Researcher: The target is the HTH TFE/IIEalpha-type domain of transcription factor E from Methanococcus maripaludis.

Target sequence: ENPLIQQVLFEIMDEDVVGFDVLSVLINTNEVTDDEISRQLDVKLNNIRRILYKLYEARLVDYNREKDEETNWYTYTWKPSLEKVP

Starting binder: PLSNKTQMQAILALLLVVKAARRRGDPAARGITPEDLYNIRMAVRRELEAGSTESIEAITRRVLRRRQ

Co-folded model of the target and the binder:
């Protein structure tokens, strides 16, 4: 029912090395940072973030934001969405 | 109704099956559109909701082959 999800899945299929691998890492590890995905796949971080944003728009992934009290920086961890997929 | 985990696994299975079929040049995977992906997803979901004992991947392959 969400036409965005079908379009995103189609785009992942065409960019199958990166988009598919990102989704697979998320589903298999359940919770991971964008930096760790970048390291695992040996793909530039900006490309990983672009793909994660696409997945987020389609409601396939979600993130948690936590503040590191020592550094005062925010850390973003990504996970597969637990919401019902249309 | 299917759990959210099962639905996510079905999405991954769909991508895996179509990707593999495209690699080997399977005519069933030729020219797949976003609408085709939706129809395949819904057909697989219907079989799972009906109590199929086949693996998600097996159902997906069979649905994909019916496109021919």

Modeller: All structures and shifts in binding here are computed predictions, not measurements.

Researcher: What would you expect from N4Q/T60A in the binder? N4, in helix 1, rests against target L82 and hydrogen-bonds to its backbone. T60, in helix 3, has no consistent target contact.

Modeller: Expect roughly unchanged binding. The longer Q4 hydrogen-bonds to the backbone of target loop residues L82, E83 and K84, with no evident benefit, and A60 stays out of the interface. The starting binder remains the working design.

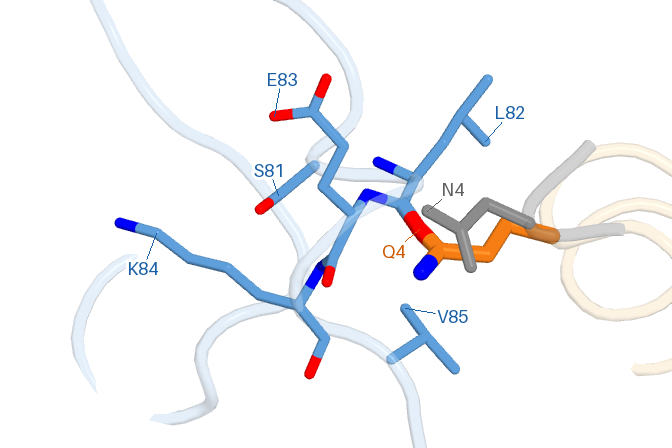
Binder N4Q beside target S81 to V85, with the old side chain gray, the new one orange and target residues blue. Here and below, any dashes link polar atoms that lie close in one sampled model; the discussion ignores those that don't recur across predictions.

Researcher: Is binding gained or reduced with Q7I/M8L? In helix 1, Q7 grazes target K84 and V85, while M8 lies against target I27 and L60.

Modeller: Reduced, in the prediction, so neither change is kept. The binder cannot be placed reliably, leaving no contacts to explain the loss.

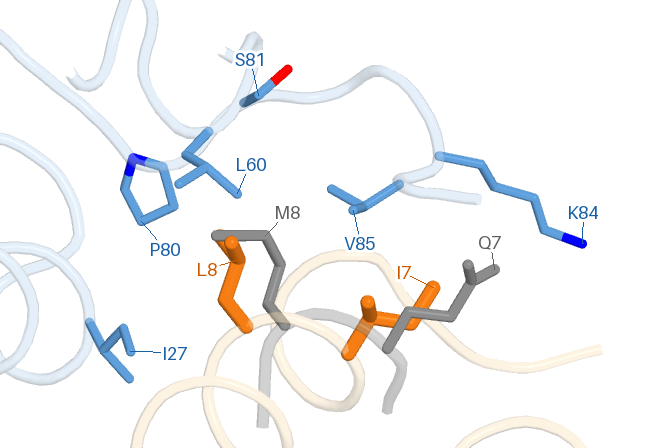
Binder Q7I/M8L near target I27, L60, K84 and V85.

Researcher: Can I order N4Q/M8L/K19R without losing binding? N4 meets target L82, M8 meets target I27 and L60, and K19, further along helix 1, hydrogen-bonds to the target's D16 backbone.

Modeller: Yes, predicted binding holds steady. Q4 only skims the target loop, L8 contacts target I27 and P80, and R19 leans on target V17. Leucine at position 8 is therefore tolerable in this combination. The working design stays.

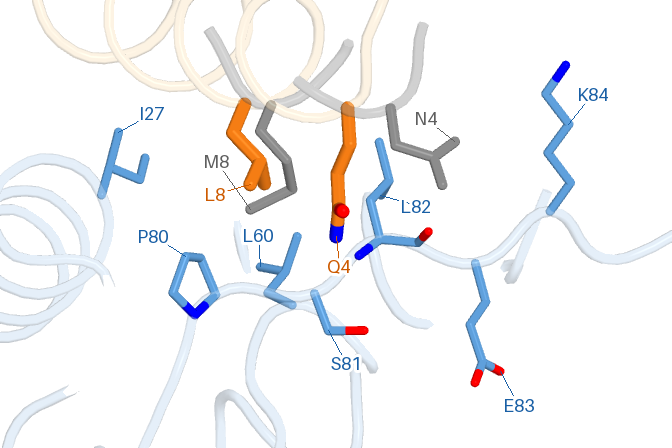
Binder N4Q/M8L with target I27, L60 and P80 to K84.

Researcher: Say whether Q7R/E35R hurts or helps. Q7 brushes target K84 and V85, and E35, in helix 2, has no regular partner on the target.

Modeller: It helps predicted binding, and both changes enter the working design. R7 lies along target K84 and V85 and hydrogen-bonds to the V85 backbone, despite the lysine's like charge. R35 makes no lasting contact. The new bond may help, as may added positive charge facing an acidic target, but neither change is isolated.

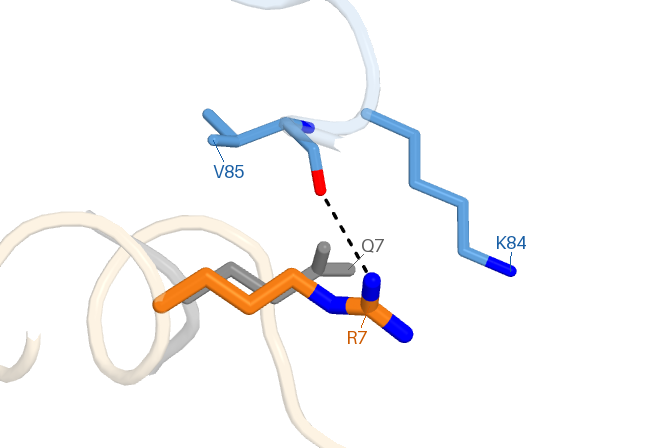
Binder Q7R beside target K84 and V85.

Researcher: What should I expect from I11W/T33N? I11, in helix 1, touches target L9, and T33, in a binder loop, just reaches target F10.

Modeller: Expect weaker binding, probably, so the pair is left out. W11 keeps target L9 and bonds to the target's P86 backbone, while N33 remains marginal. Binder L15 loses target I12 and binder L37 loses target L9, suggesting that the bulky ring disturbs nearby packing.

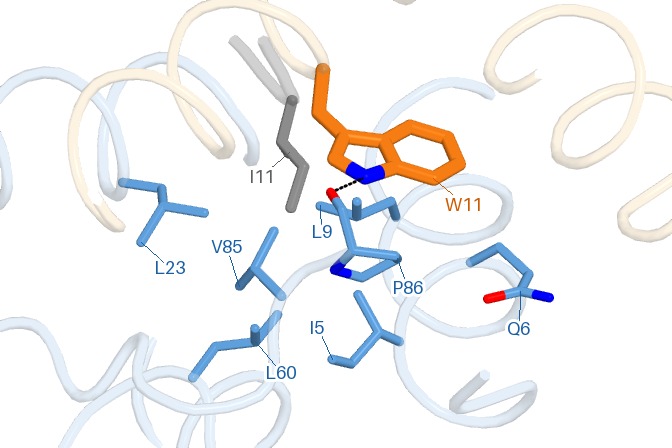
Binder I11W among target L9, L23, L60 and P86.

Researcher: Does N4Q/R41D gain or reduce binding? N4 now hydrogen-bonds to the target backbone at S81, E83 and V85. R41, in helix 2, bonds to target Q6 and the P86 backbone.

Modeller: Modelled binding is reduced, and the working design stands. Q4 still engages the target loop, but D41 loses the arginine's bonds and puts a negative charge near target E1. That is the likelier cause, since N4Q is tolerated in earlier steps.

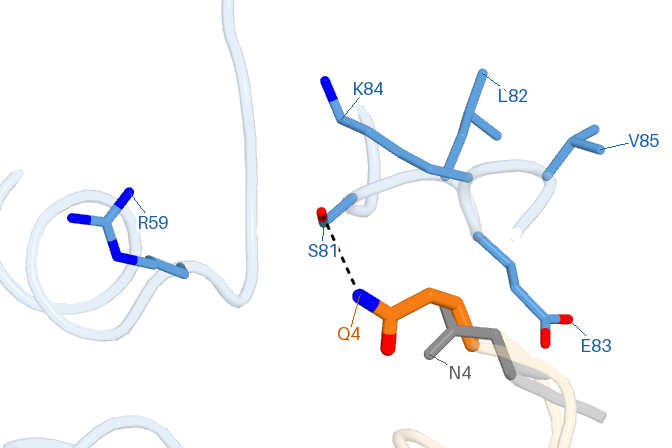
Binder N4Q with target R59 and S81 to V85.

Researcher: Could I order N4Q/R7I/D36E and keep binding? N4 has those same backbone bonds, R7 contacts target K84 and V85, and D36, in helix 2, has no stable target contact.

Modeller: Yes, binding is predicted to stay level, though nothing is carried forward. Q4 bonds to the target backbone at E83 and V85, I7 only grazes target V85, and E36 remains uninvolved. A new salt bridge from binder R35 to target E1 may offset the lost R7 contacts.

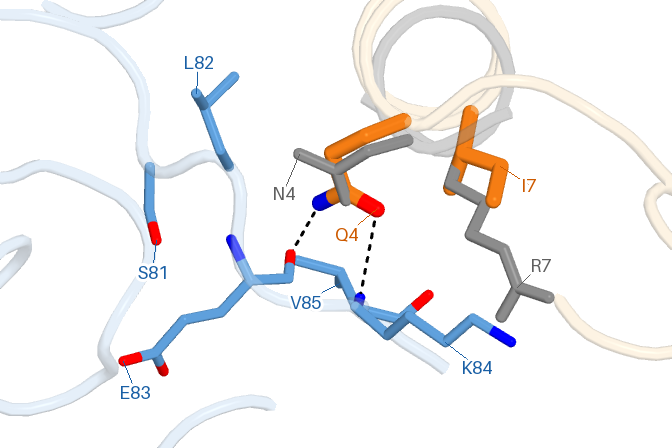
Binder N4Q/R7I along target S81 to V85.

Researcher: Tell me whether N4Q/K19R/M42Q hurts or helps. N4 bonds to the target loop, K19 lightly touches target V17 and F20, and M42, in helix 2, has no settled contact.

Modeller: It helps, by the prediction, and this becomes the working design. Q4 bonds to the target's L82 backbone, R19 lies against target F20, and Q42 brushes target E1. Binder R41 also gains a salt bridge to that glutamate. Arginine's flat charged end suits an aromatic neighbour, which may contribute, but the credit cannot be divided.

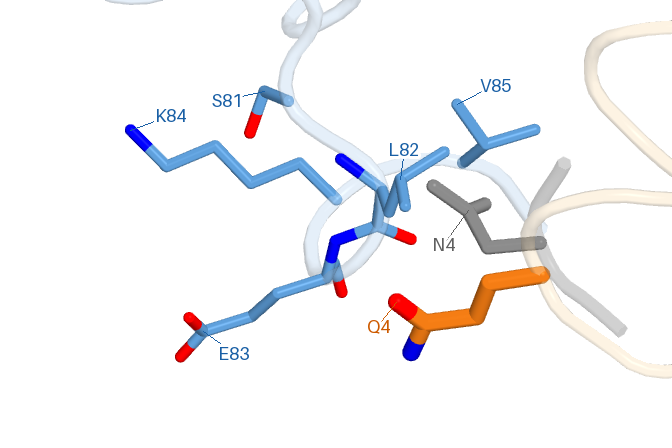
Binder N4Q next to target S81 to V85.

Researcher: What would you expect with L16I/V18W? Both sit in helix 1, L16 against target F20 and V18 against target M13.

Modeller: Expect much stronger binding. Both changes join the working design. I16 keeps target F20, while W18 spans target F10 and M13. The broad ring plausibly buries hydrophobic helix surface that valine cannot reach. Elsewhere, binder K5 picks up target I27 and binder M8 adds target L23.

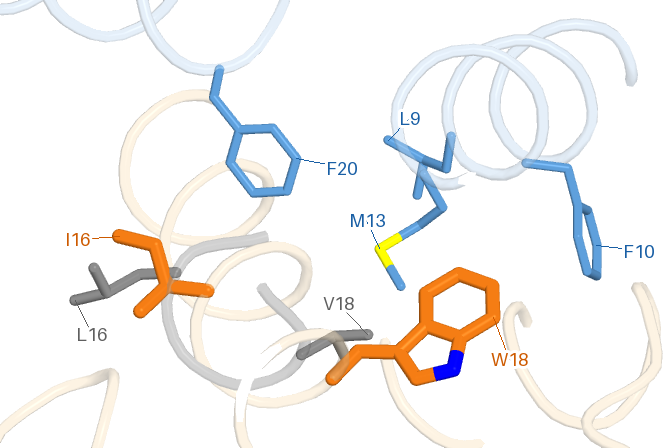
Binder L16I/V18W with target L9, F10, M13 and F20.

Researcher: Is binding gained or reduced with Q4M/Q9E/W18V? Q4 bonds to the target backbone at L82 and E83, Q9 in helix 1 touches target I27, and W18 covers target F10 and M13.

Modeller: Greatly reduced, as computed, so these are discarded. M4 touches the target loop without hydrogen bonds, E9 scarcely reaches target I27, and V18 retains only target M13. Any of these losses could matter.

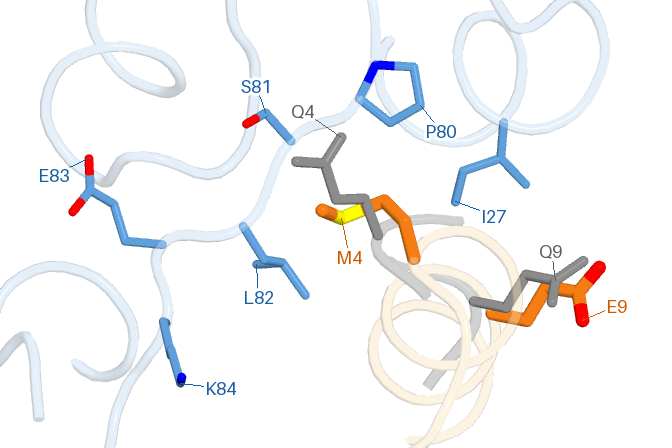
Binder Q4M/Q9E near target I27 and P80 to K84.

Researcher: Can I order R7I/W18V without giving up binding? R7 now bonds to the target's E83 backbone, and W18 lies over target F10 and M13.

Modeller: No, predicted binding drops sharply, and the working design is retained. I7 rests on target V85 with no hydrogen bond, and V18 again misses target F10. Since R7I is tolerated in an earlier combination, removing the tryptophan is the likelier cause.

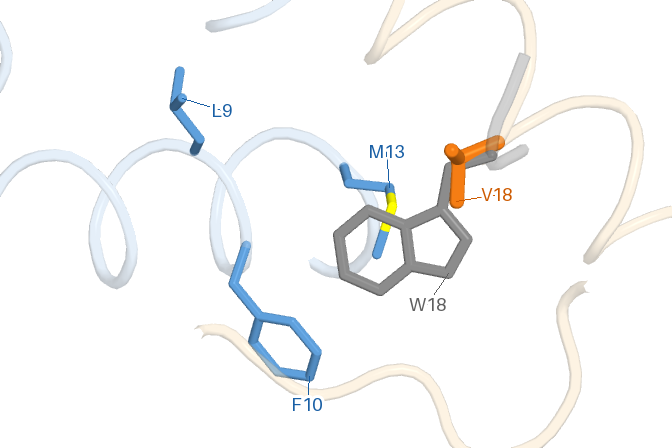
Binder W18V facing target L9, F10 and M13.

Researcher: Say whether M8I/L14I/R19W hurts or helps. M8 nestles among target L23, L26, I27, L60 and P80. L14, also in helix 1, skims target L9, and R19 contacts target M13 and F20.

Modeller: It hurts predicted binding badly and is not adopted. No dependable arrangement of the complex emerges, so contacts cannot explain it. Isoleucine's branching near the backbone or tryptophan's bulk might fit poorly, but that is conjecture.

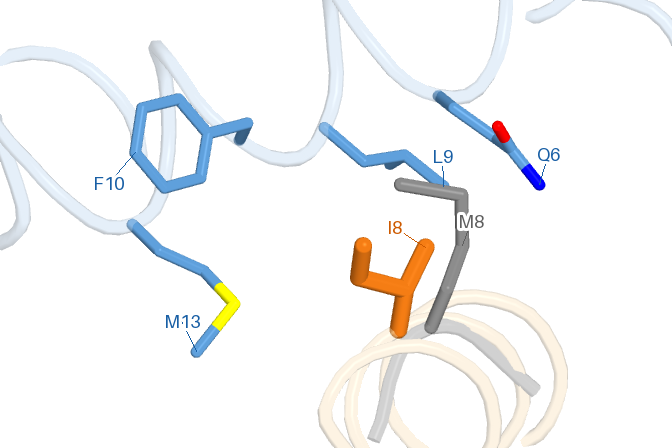
Binder M8I, with the old binder laid onto the new pose, near target Q6, L9, F10 and M13.

Researcher: What do you expect from R19W/R41V? R19 meets target M13 and F20. R41 forms a salt bridge with target E1, touches target I5 and hydrogen-bonds to target Q6.

Modeller: Expect far weaker binding, so both arginines stay. The binder's placement is uncertain. Valine cannot supply R41's polar interactions, and R19W recurs from the previous step, so either could be responsible.

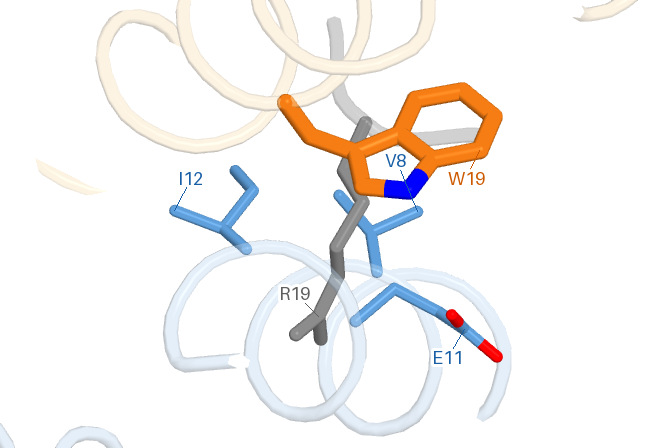
Binder R19W, with the old binder laid onto the new pose, near target V8, E11 and I12.

Researcher: Does binding rise or fall with M8L/L15I/R41F? M8 and R41 have the contacts just described, and L15, in helix 1, sits among target L9, I12, M13 and F20.

Modeller: It falls steeply in the prediction, and the set is dropped. There is no trustworthy structure to interpret. Given that M8L is tolerated once before, I suspect reshaping position 15 or removing the charge at 41, without clearing M8L.

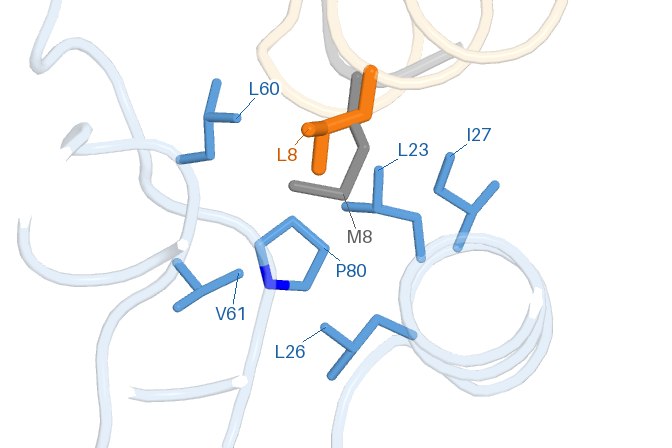
Binder M8L among target L23, L26, I27, L60 and P80.

Researcher: Could I order Q9E/I11L/W18V and preserve binding? Q9 touches target I27, I11 meets target L9 and L60, and W18 covers target F10 and M13.

Modeller: No, expect a large drop, leaving the working design as it is. E9 hardly touches target I27, L11 shifts to target L82, and V18 loses target F10. Every step containing W18V fares much worse despite keeping I16, which points to the tryptophan, although it is never changed alone.

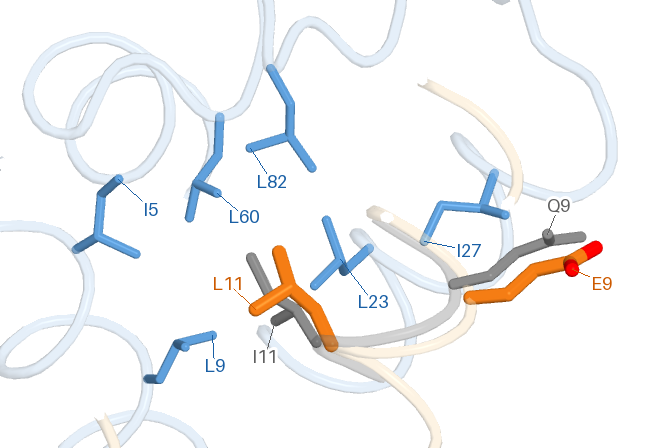
Binder Q9E/I11L with target L9, I27, L60 and L82.

Researcher: Which design is best overall?

Modeller: The one carrying N4Q/Q7R/L16I/V18W/K19R/E35R/M42Q. It is predicted to bind far better than the start, with a confidently modelled interface.

Final binder: PLSQKTRMQAILALLIVWRAARRRGDPAARGITPRDLYNIRQAVRRELEAGSTESIEAITRRVLRRRQ

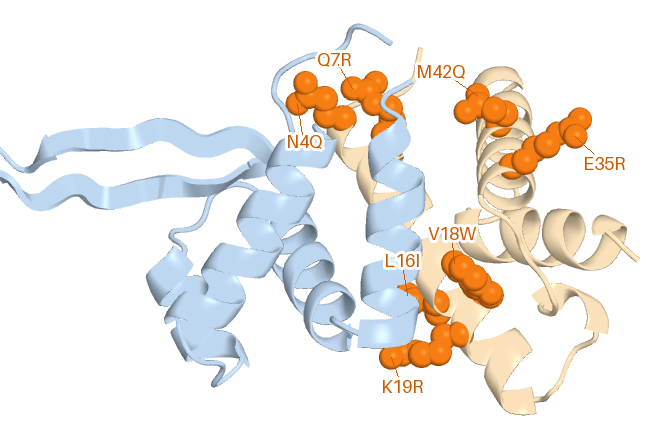
The whole final complex, with the target pale blue, the binder pale orange and side chains that differ from the start as orange spheres.

Researcher: What does this target want from a binder?

Modeller: The predictions favor a hydrophobic face on binder helix 1. M8 fits among target L23, L26, I27, L60 and P80, while binder I11, L12, L15 and I16 cover the surface around target L9 and F20. A large aromatic at position 18, reaching target F10 and M13, has the most consistent support. Binder P34 and L37 add contact with target Q6 and F10 from helix 2.

Around that core, they favor long polar side chains: binder Q4 and R7 bonding to the target loop's backbone, R19 lying against target M13 and F20, and R22 and R41 pairing with target D14 and E1 respectively. Positions 4 and 7 allow some variation.

They argue against shrinking binder W18 to valine, replacing R41 with an acidic or hydrophobic residue, and putting tryptophan at 19 or, less certainly, 11. Each warning is inferred from changes made in combination.